Mutations in a nanobody modelled against chemotaxis protein CheE

Target sequence, from Brevundimonas sp. CheE: MSAVRKIYRTSPLAEKMAEPGGITVEEALTQAEAGLASHYDEAMATIRQRLSRLEYLAAEQRPETTAEVYAVAEKLLDLAGFFDTGPLHPAVSSLCDITDHMLHAGRWNWEAVTLHVTAMRLILEGGCRDDAASITLLQGLSRLTGHLRQERPAGA

Starting nanobody (VHH) sequence: QVKLQQSGGGLVQPGGSLRLSCAASESISGTNYAGWYRQAPGNQRELVATILQDGNAFYADSVKGRFTISRDNAKNTVYLQMNNLEPGDTAVYYCNLMRFGEDDLLKLYWGQGTQVTVSS

A model of the two together, with the target as the first chain:
């Protein structure tokens, strides 16, 4: 159920009456929902794996891995944007946007990365709910990125 | 600037208990959340438990039912009660707090780390 919140119903063709010897419309819808739920669980497992990689990179803070942070964040965004992940989606989008900005500006801030991945972990473990805690975290990320975009690029 | 001072670690036998403490230099009543992480040699730092401002707590699957996070606002301290410890719980444990600073920017503060060793 959670995986299809943002997805409109399938085409009218999928609502056809069952043929003799086939499955009913109700059965077909139940099977489709079960399939989407399985893909959602697989996506969430992958999201957890990618987040763990980001947490590792943020802990190591090696300068040569900054492009990898962006690349992993983009892969995470693909899943968080496709499935209904609630407030996780804007948090990951914020990380992608700010890391892209920092790479182009030539000024990298590991604390910004750490704050984002920490917020993402908390949202994820909180069940990706649109609750007050998640809203406050997103506001904090927005203020942080707004502040960072006002800084002058290195070598400017 | 919030300073976090950790205490309570050490060596314990399997099945034993420890209580970790993380004392803040400022009031924690306005803290968005606090958490405990751990890092074993050769492994990534992982979230163990977290507690939000409203008192809701979350736990890693590996510690659910054995560990309890709590906070005491009067003492400005976050605790991790660890029961039925296993050798796999051996790690350096770190507390953290996330809150808005006076500049309204989100800040993350870390404690210095505390070794926990579970060995017979």
């Amino acid at each position: 159920m959670s995986a299809v919140r943002k997805i409109y119903r399938t085409s009218p063709l999928a609502e056809k009456m069952a043929e003799p010897g086939g499955i009913t419309v109700e059965e077909a819808l139940t099977q489709a929902e079960a399939g989407l739920a399985s893909h959602y669980d697989e996506a969430m497992a992958t999201i957890r794996q990618r987040l763990s990689r980001l947490e590792y990179l943020a802990a190591e803070q090696r300068p040569e891995t900054t492009a990898e942070v962006y690349a992993v964040a983009e892969k995470l965004l693909d899943l968080a944007g496709f499935f209904d992940t609630g407030p996780l989606h804007p948090a990951v989008s914020s990380l992608c946007d700010i890391t892209d900005h920092m790479l182009h500006a030539g000024r990298w801030n590991w604390e910004a990365v750490t704050l984002h991945v920490t917020a993402m972990r908390l949202i994820l473990e909180g069940g990706c709910r649109d609750d007050a805690a998640s809203i406050t975290l997103l506001q904090g990320l927005s203020r942080l990125t707004g502040h960072l975009r006002q800084e002058r690029p290195a070598g400017a | 600037q919030v300073k976090l001072q950790q205490s309570g670690g050490g060596l314990v036998q399997p099945g034993g208990s420890l209580r970790l403490s993380c004392a803040a230099s400022e009031s924690i009543s306005g803290t968005n959340y606090a958490g405990w992480y751990r890092q074993a040699p050769g492994n990534q730092r992982e979230l163990v438990a977290t507690i939000l401002q409203d008192g809701n707590a979350f736990y890693a699957d590996s510690v659910k039912g054995r560990f309890t996070i709590s906070r005491d606002n009067a003492k400005n301290t976050v605790y991790l009660q660890m029961n039925n410890l296993e050798p796999g719980d051996t790690a350096v444990y770190y507390c953290n707090l996330m809150r808005f600073g006076e500049d309204d920017l989100l800040k993350l503060y870390w404690g210095q780390g505390t070794q926990v060793t579970v060995s017979s």

The site was a mostly helical face of CheE, where Leu115, Leu122, Leu137 and Gly140 offered nonpolar surface among charged residues such as Arg121, Glu125 and Arg143. In the starting design, CDR3 lay along target residues from Leu115 to His147, CDR1 and CDR2 met around target Leu122, and the framework reached target Tyr56, Arg121 and Glu125.

All structures and binding effects described here were computed, not measured. Each mutant was made from, and compared with, the best design up to that point, called the parent. Mutations were always in the nanobody, and numbering runs sequentially along each chain rather than by an antibody scheme.

(1) D104Y replaced a CDR3 aspartate whose backbone was hydrogen-bonded to target Arg143. The mutant ranked lower and was set aside. Tyr104 only grazed the arginine, so the ring apparently disturbed the local fit while adding little packing.

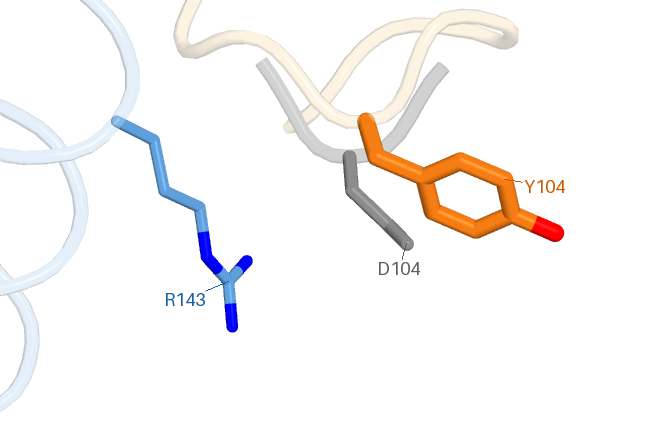
D104Y beside target Arg143, with the old side chain in gray, the new one in orange and target residues in blue. Only one of the repeated predictions is pictured each time, with dashes for its possible hydrogen bonds; the discussion ignores those that don't recur across predictions.

(2) N32L altered a CDR1 asparagine that brushed target Thr136, and F58Y altered a CDR2 phenylalanine resting on target Glu125 and Gly126. By the model, this mutant was more likely to bind, and it became the parent. Leu32 settled against Thr136, while Tyr58 kept the same partners. The added nonpolar contact was a plausible cause, although this comparison could not separate the mutations.

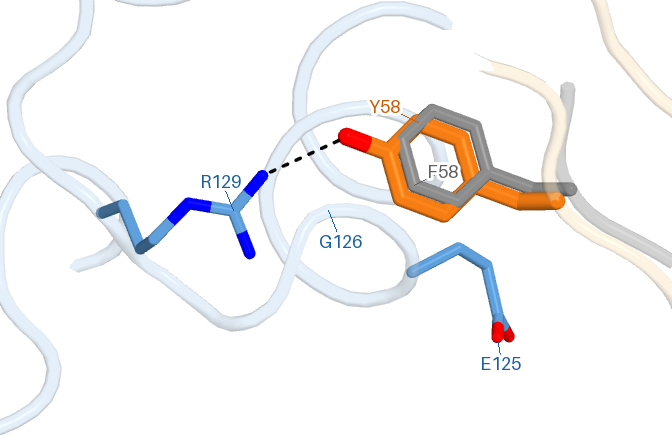
F58Y with target Glu125, Gly126 and Arg129.

(3) F100Q removed a CDR3 ring that lay against target Gly140 and Arg143. The ranking fell. Gln100 retained only a faint contact with Arg143. A glycine leaves the helix surface open for a flat ring, and a flexible polar side chain probably covered it poorly.

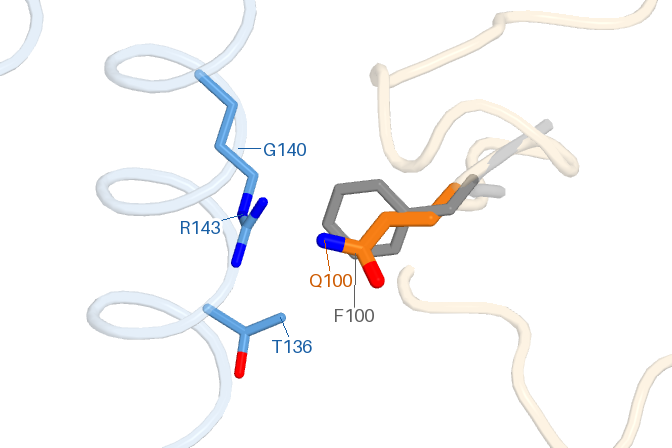
F100Q with target Thr136, Gly140 and Arg143.

(4) D104G and L106M were combined in CDR3, where Asp104 now only skimmed target Arg143 and Leu106 contacted target Leu115 and Gly140. The pair ranked about level with the parent and was not kept. Gly104 formed a backbone hydrogen bond to Arg143, and Met106 extended to target Leu141 as well. Unless the effects cancelled, the acidic side chain was dispensable and methionine was a fair substitute for leucine.

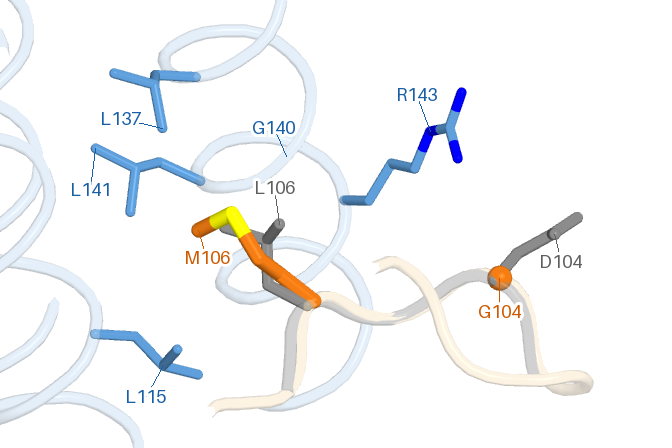
L106M and D104G with target Leu115, Leu137, Gly140, Leu141 and Arg143.

(5) L105F enlarged a CDR3 leucine that leaned on target Arg143 and His147. The model judged the mutant less likely to bind. Phe105 also reached target Leu144, and Asp104 regained its backbone bond. However, nanobody Phe100 lost its packing with Arg143, and framework Gln44 lost a hydrogen bond to the backbone of target Ser52. The larger ring may have gained its contact at the expense of others.

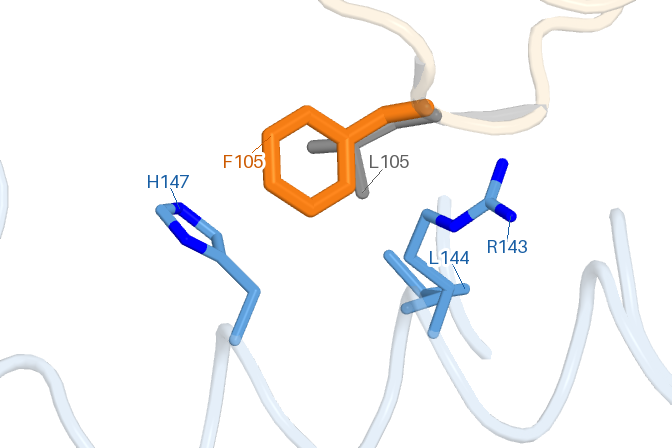
L105F with target Arg143, Leu144 and His147.

(6) Y58F reverted the CDR2 tyrosine that rested on target Glu125 and Gly126. The ranking was essentially unchanged, and the parent stood. Phe58 kept only the Gly126 contact. Since the hydroxyl mattered little, the gain in mutant 2 most likely came from N32L.

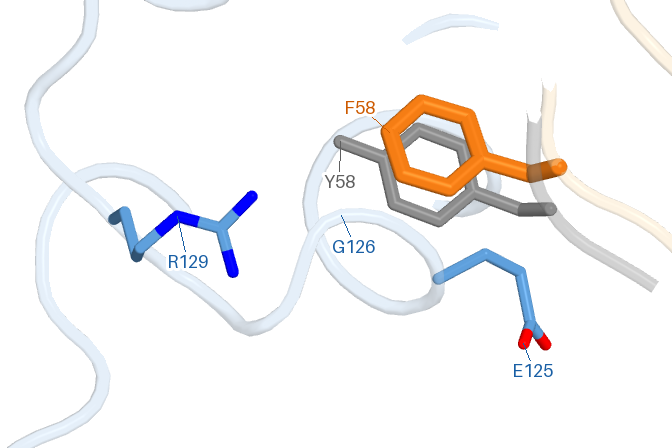
Y58F with target Glu125, Gly126 and Arg129.

(7) L105Y and L106P replaced adjacent CDR3 leucines, the first contacting target Arg143 and His147 and the second target Leu115 and Gly140. This mutant ranked far lower. Tyr105 added a hydrogen bond to His147, both new residues touched target Leu144, and Asp104 formed a salt bridge with Arg143. Yet Pro106 no longer reached Leu115, and the framework Gln44 bond was again lost. Ring bulk, lost nonpolar contact or proline's restricted backbone could each have outweighed the new polar interactions.

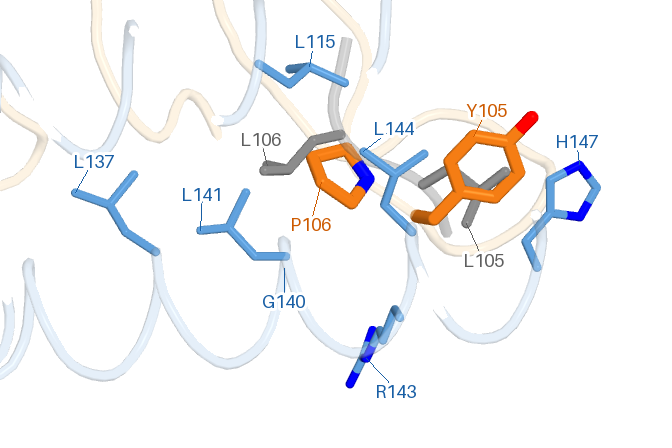
L106P and L105Y with target Leu115, Gly140, Arg143, Leu144 and His147 among the residues drawn.

(8) Y33G removed a CDR1 side chain that lay over target Thr118 and Leu122. The mutant ranked higher and took over as parent. Gly33 hardly met Leu122, but other nanobody residues rearranged: Leu32 reached target Leu137, Leu52 met Leu122, and Thr50 moved from Leu122 to target Glu125. The Gln44 bond to target Ser52 disappeared, so it was evidently not essential. The tyrosine may have been holding neighbouring residues away from the surface.

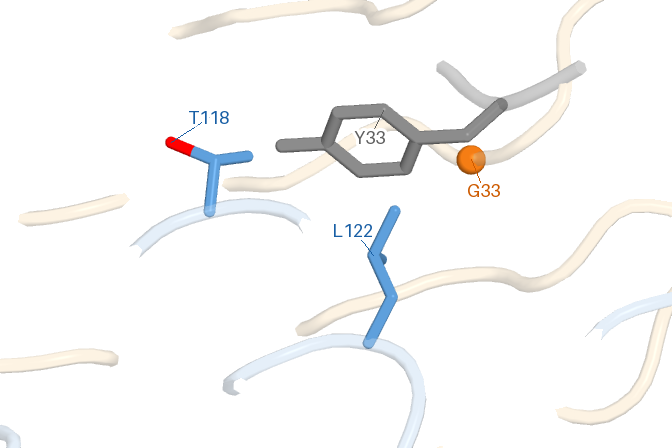
Y33G with target Thr118 and Leu122.

(9) L52S shortened the CDR2 leucine that now touched target Leu122. The model rated this mutant more likely to bind, making it the new parent. Nanobody Ser52 made only slight contact with Leu122, and the pose shifted. In the framework, Tyr37 gained target Ala59, Gln44 gained target Glu60, and Leu47 exchanged target Arg121 and Glu125 for Glu55. Nanobody Thr50 also left Glu125. Less bulk near Leu122 apparently allowed the framework to seat differently.

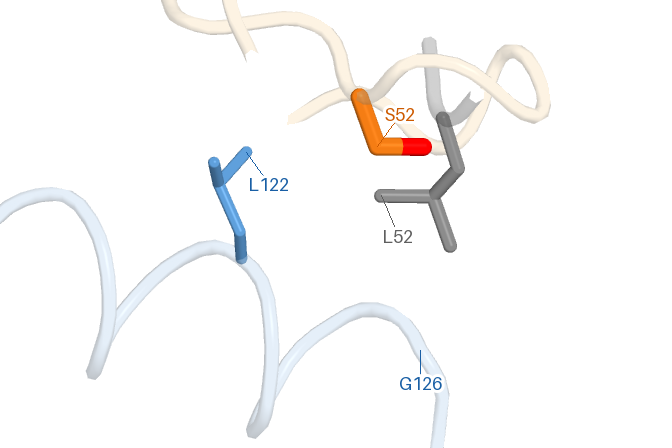
L52S with target Leu122 and Gly126.

(10) L32I substituted an isomer for the CDR1 leucine contacting target Thr136 and Leu137. It ranked below the parent. Ile32 kept both partners, but framework Tyr37 lost target Ala59. Branching closer to the backbone may have nudged the pose, though the local contacts showed no clear defect.

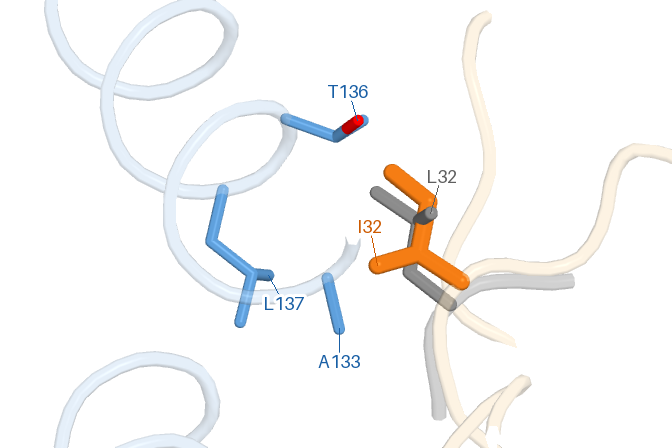
L32I with target Ala133, Thr136 and Leu137.

(11) L105M and K107N changed the CDR3 leucine against target Arg143 and His147 and a lysine at the fringe of target Glu111 and Leu115. Binding was less likely, by the model. Met105 added target Leu144, Asn107 stayed peripheral, and framework Tyr37 parted from target Ala59. Either methionine's flexibility or the loss of a positive charge near Glu111 could have been responsible.

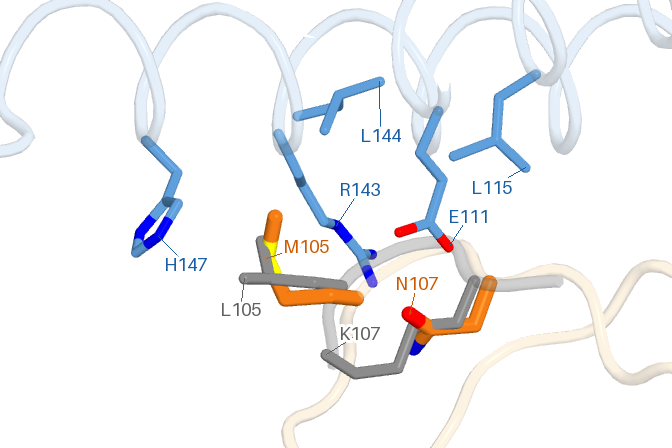
L105M and K107N with target Glu111, Leu115, Arg143, Leu144 and His147.

(12) Y58F was paired with L105I. In the current pose Tyr58 lay on target Arg121 and Glu125, while Leu105 still met target Arg143 and His147. The mutant ranked about the same and was not adopted. Phe58 kept both partners and Ile105 added target Leu144, while nanobody Asn56 lost Glu125 and Asp104 lost its backbone bond to Arg143. These conservative exchanges seemed tolerable, and reaching Leu144 again brought no evident benefit.

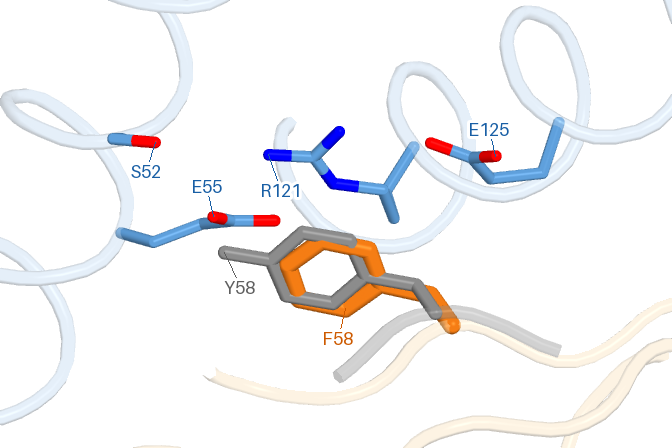
Y58F with target Ser52, Glu55, Arg121 and Glu125.

(13) F100D and L108N altered two CDR3 residues. Phe100 had covered target Thr136, Gly140 and Arg143, and Leu108 had contacted target Thr114 and Leu115, with a backbone hydrogen bond to Glu111. The ranking dropped sharply. Asp100 formed a salt bridge with Arg143 but gave up the ring's packing, and Asn108 kept the backbone bond and Leu115 but lost Thr114. Framework Tyr37 and Leu47 lost their partners, and nanobody Asn56 slid from target Glu125 to Gly126. An exposed ion pair probably could not repay the lost hydrophobic contact, although each mutation's share was unresolved.

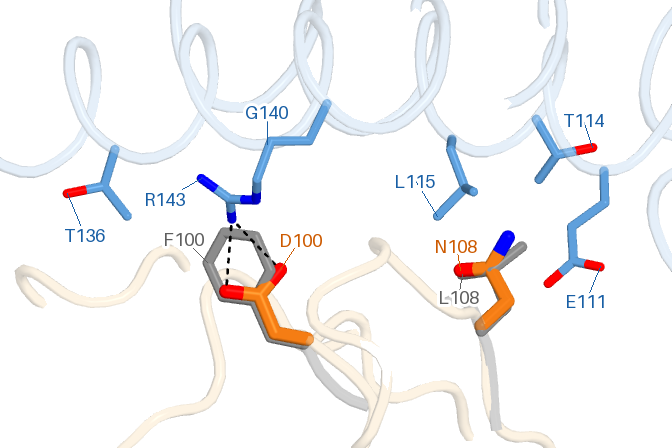
L108N and F100D with target Glu111, Thr114, Leu115, Thr136, Gly140 and Arg143.

(14) K107F replaced the CDR3 lysine that lightly touched target Glu111 and Leu115. The model placed the mutant lower. Phe107 remained just as peripheral, and the Asn56 contact and Asp104 backbone bond were lost, as they had been without penalty in mutant 12. The contacts thus explained little, but a favorable charge near Glu111 would fit both mutants at this position.

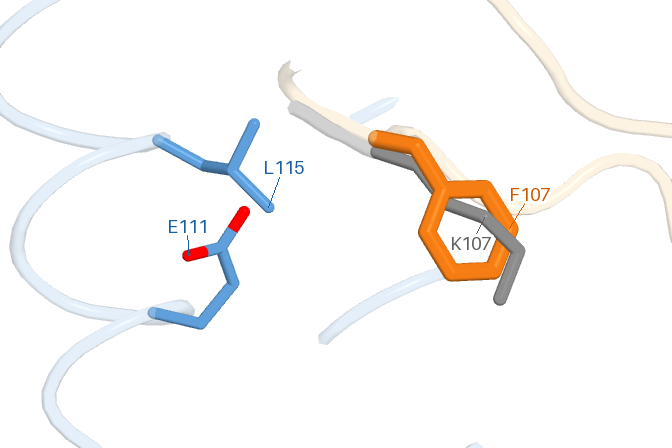
K107F with target Glu111 and Leu115.

(15) S52F put a ring in place of the CDR2 serine that grazed target Leu122. This mutant was much less likely to bind, by the model. Phe52 spread over target Leu122, Glu125 and Gly126, but nanobody Tyr37, Leu47 and Asn56 lost target Ala59, Glu55 and Glu125, respectively. The ring probably acted as a wedge, undoing the seating that the small residue had allowed.

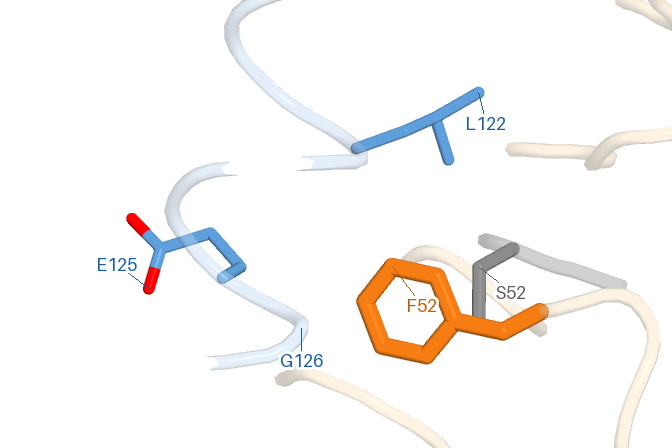
S52F with target Leu122, Glu125 and Gly126.

(16) S52G removed the side chain of the same serine, next to target Leu122. The ranking hardly moved, and serine was retained. Gly52 made similarly slight contact, suggesting that small size mattered here more than the hydroxyl.

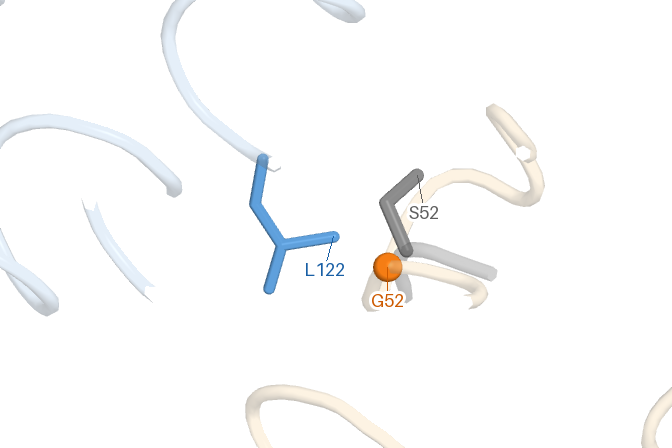
S52G with target Leu122.

(17) L106S made a small polar residue of the CDR3 leucine contacting target Leu115 and Gly140. It ranked far below the parent. Ser106 still touched both, but nanobody Tyr37, Leu47 and Asn56 lost the same partners as in mutant 15. Serine presumably filled this nonpolar space too poorly to steady the wider interface.

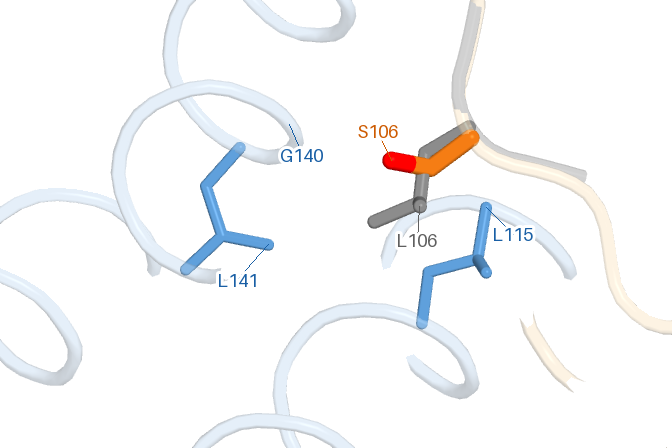
L106S with target Leu115, Gly140 and Leu141.

The best design was mutant 9, which carried N32L, Y33G, L52S and F58Y. It ranked far higher than the starting nanobody, and its interface was predicted with confidence.

Final sequence: QVKLQQSGGGLVQPGGSLRLSCAASESISGTLGAGWYRQAPGNQRELVATISQDGNAYYADSVKGRFTISRDNAKNTVYLQMNNLEPGDTAVYYCNLMRFGEDDLLKLYWGQGTQVTVSS

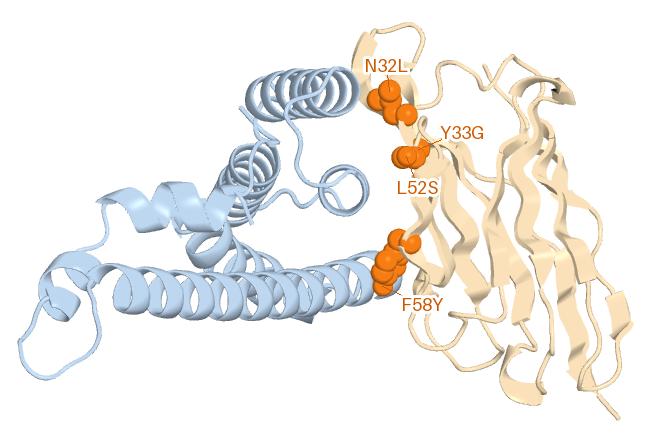
The final complex, with the target in pale blue, the nanobody in pale orange and side chains that differ from the start as orange spheres.

Overall, the predictions favored a hydrophobic CDR3: phenylalanine at 100 over target Gly140 and Arg143, leucine or perhaps isoleucine at 105 beside target His147, and leucine or perhaps methionine at 106 against target Leu115. Nanobody Met98 and Leu108 completed this patch, though neither was tested alone, and lysine was preferred at 107. Outside CDR3, the model favored leucine at 32 against target Thr136 and Leu137, either tyrosine or phenylalanine at 58, glycine at 33, and serine or glycine at 52. These small residues near target Leu122 appeared to let the framework rest along target Glu55 to Glu60.

The predictions disfavored bulk at nanobody positions 33 and 52, aromatic rings at 104, 105 and 107, and polar replacements at 100 and 106. New salt bridges to target Arg143 did not rescue mutants that had given up hydrophobic packing.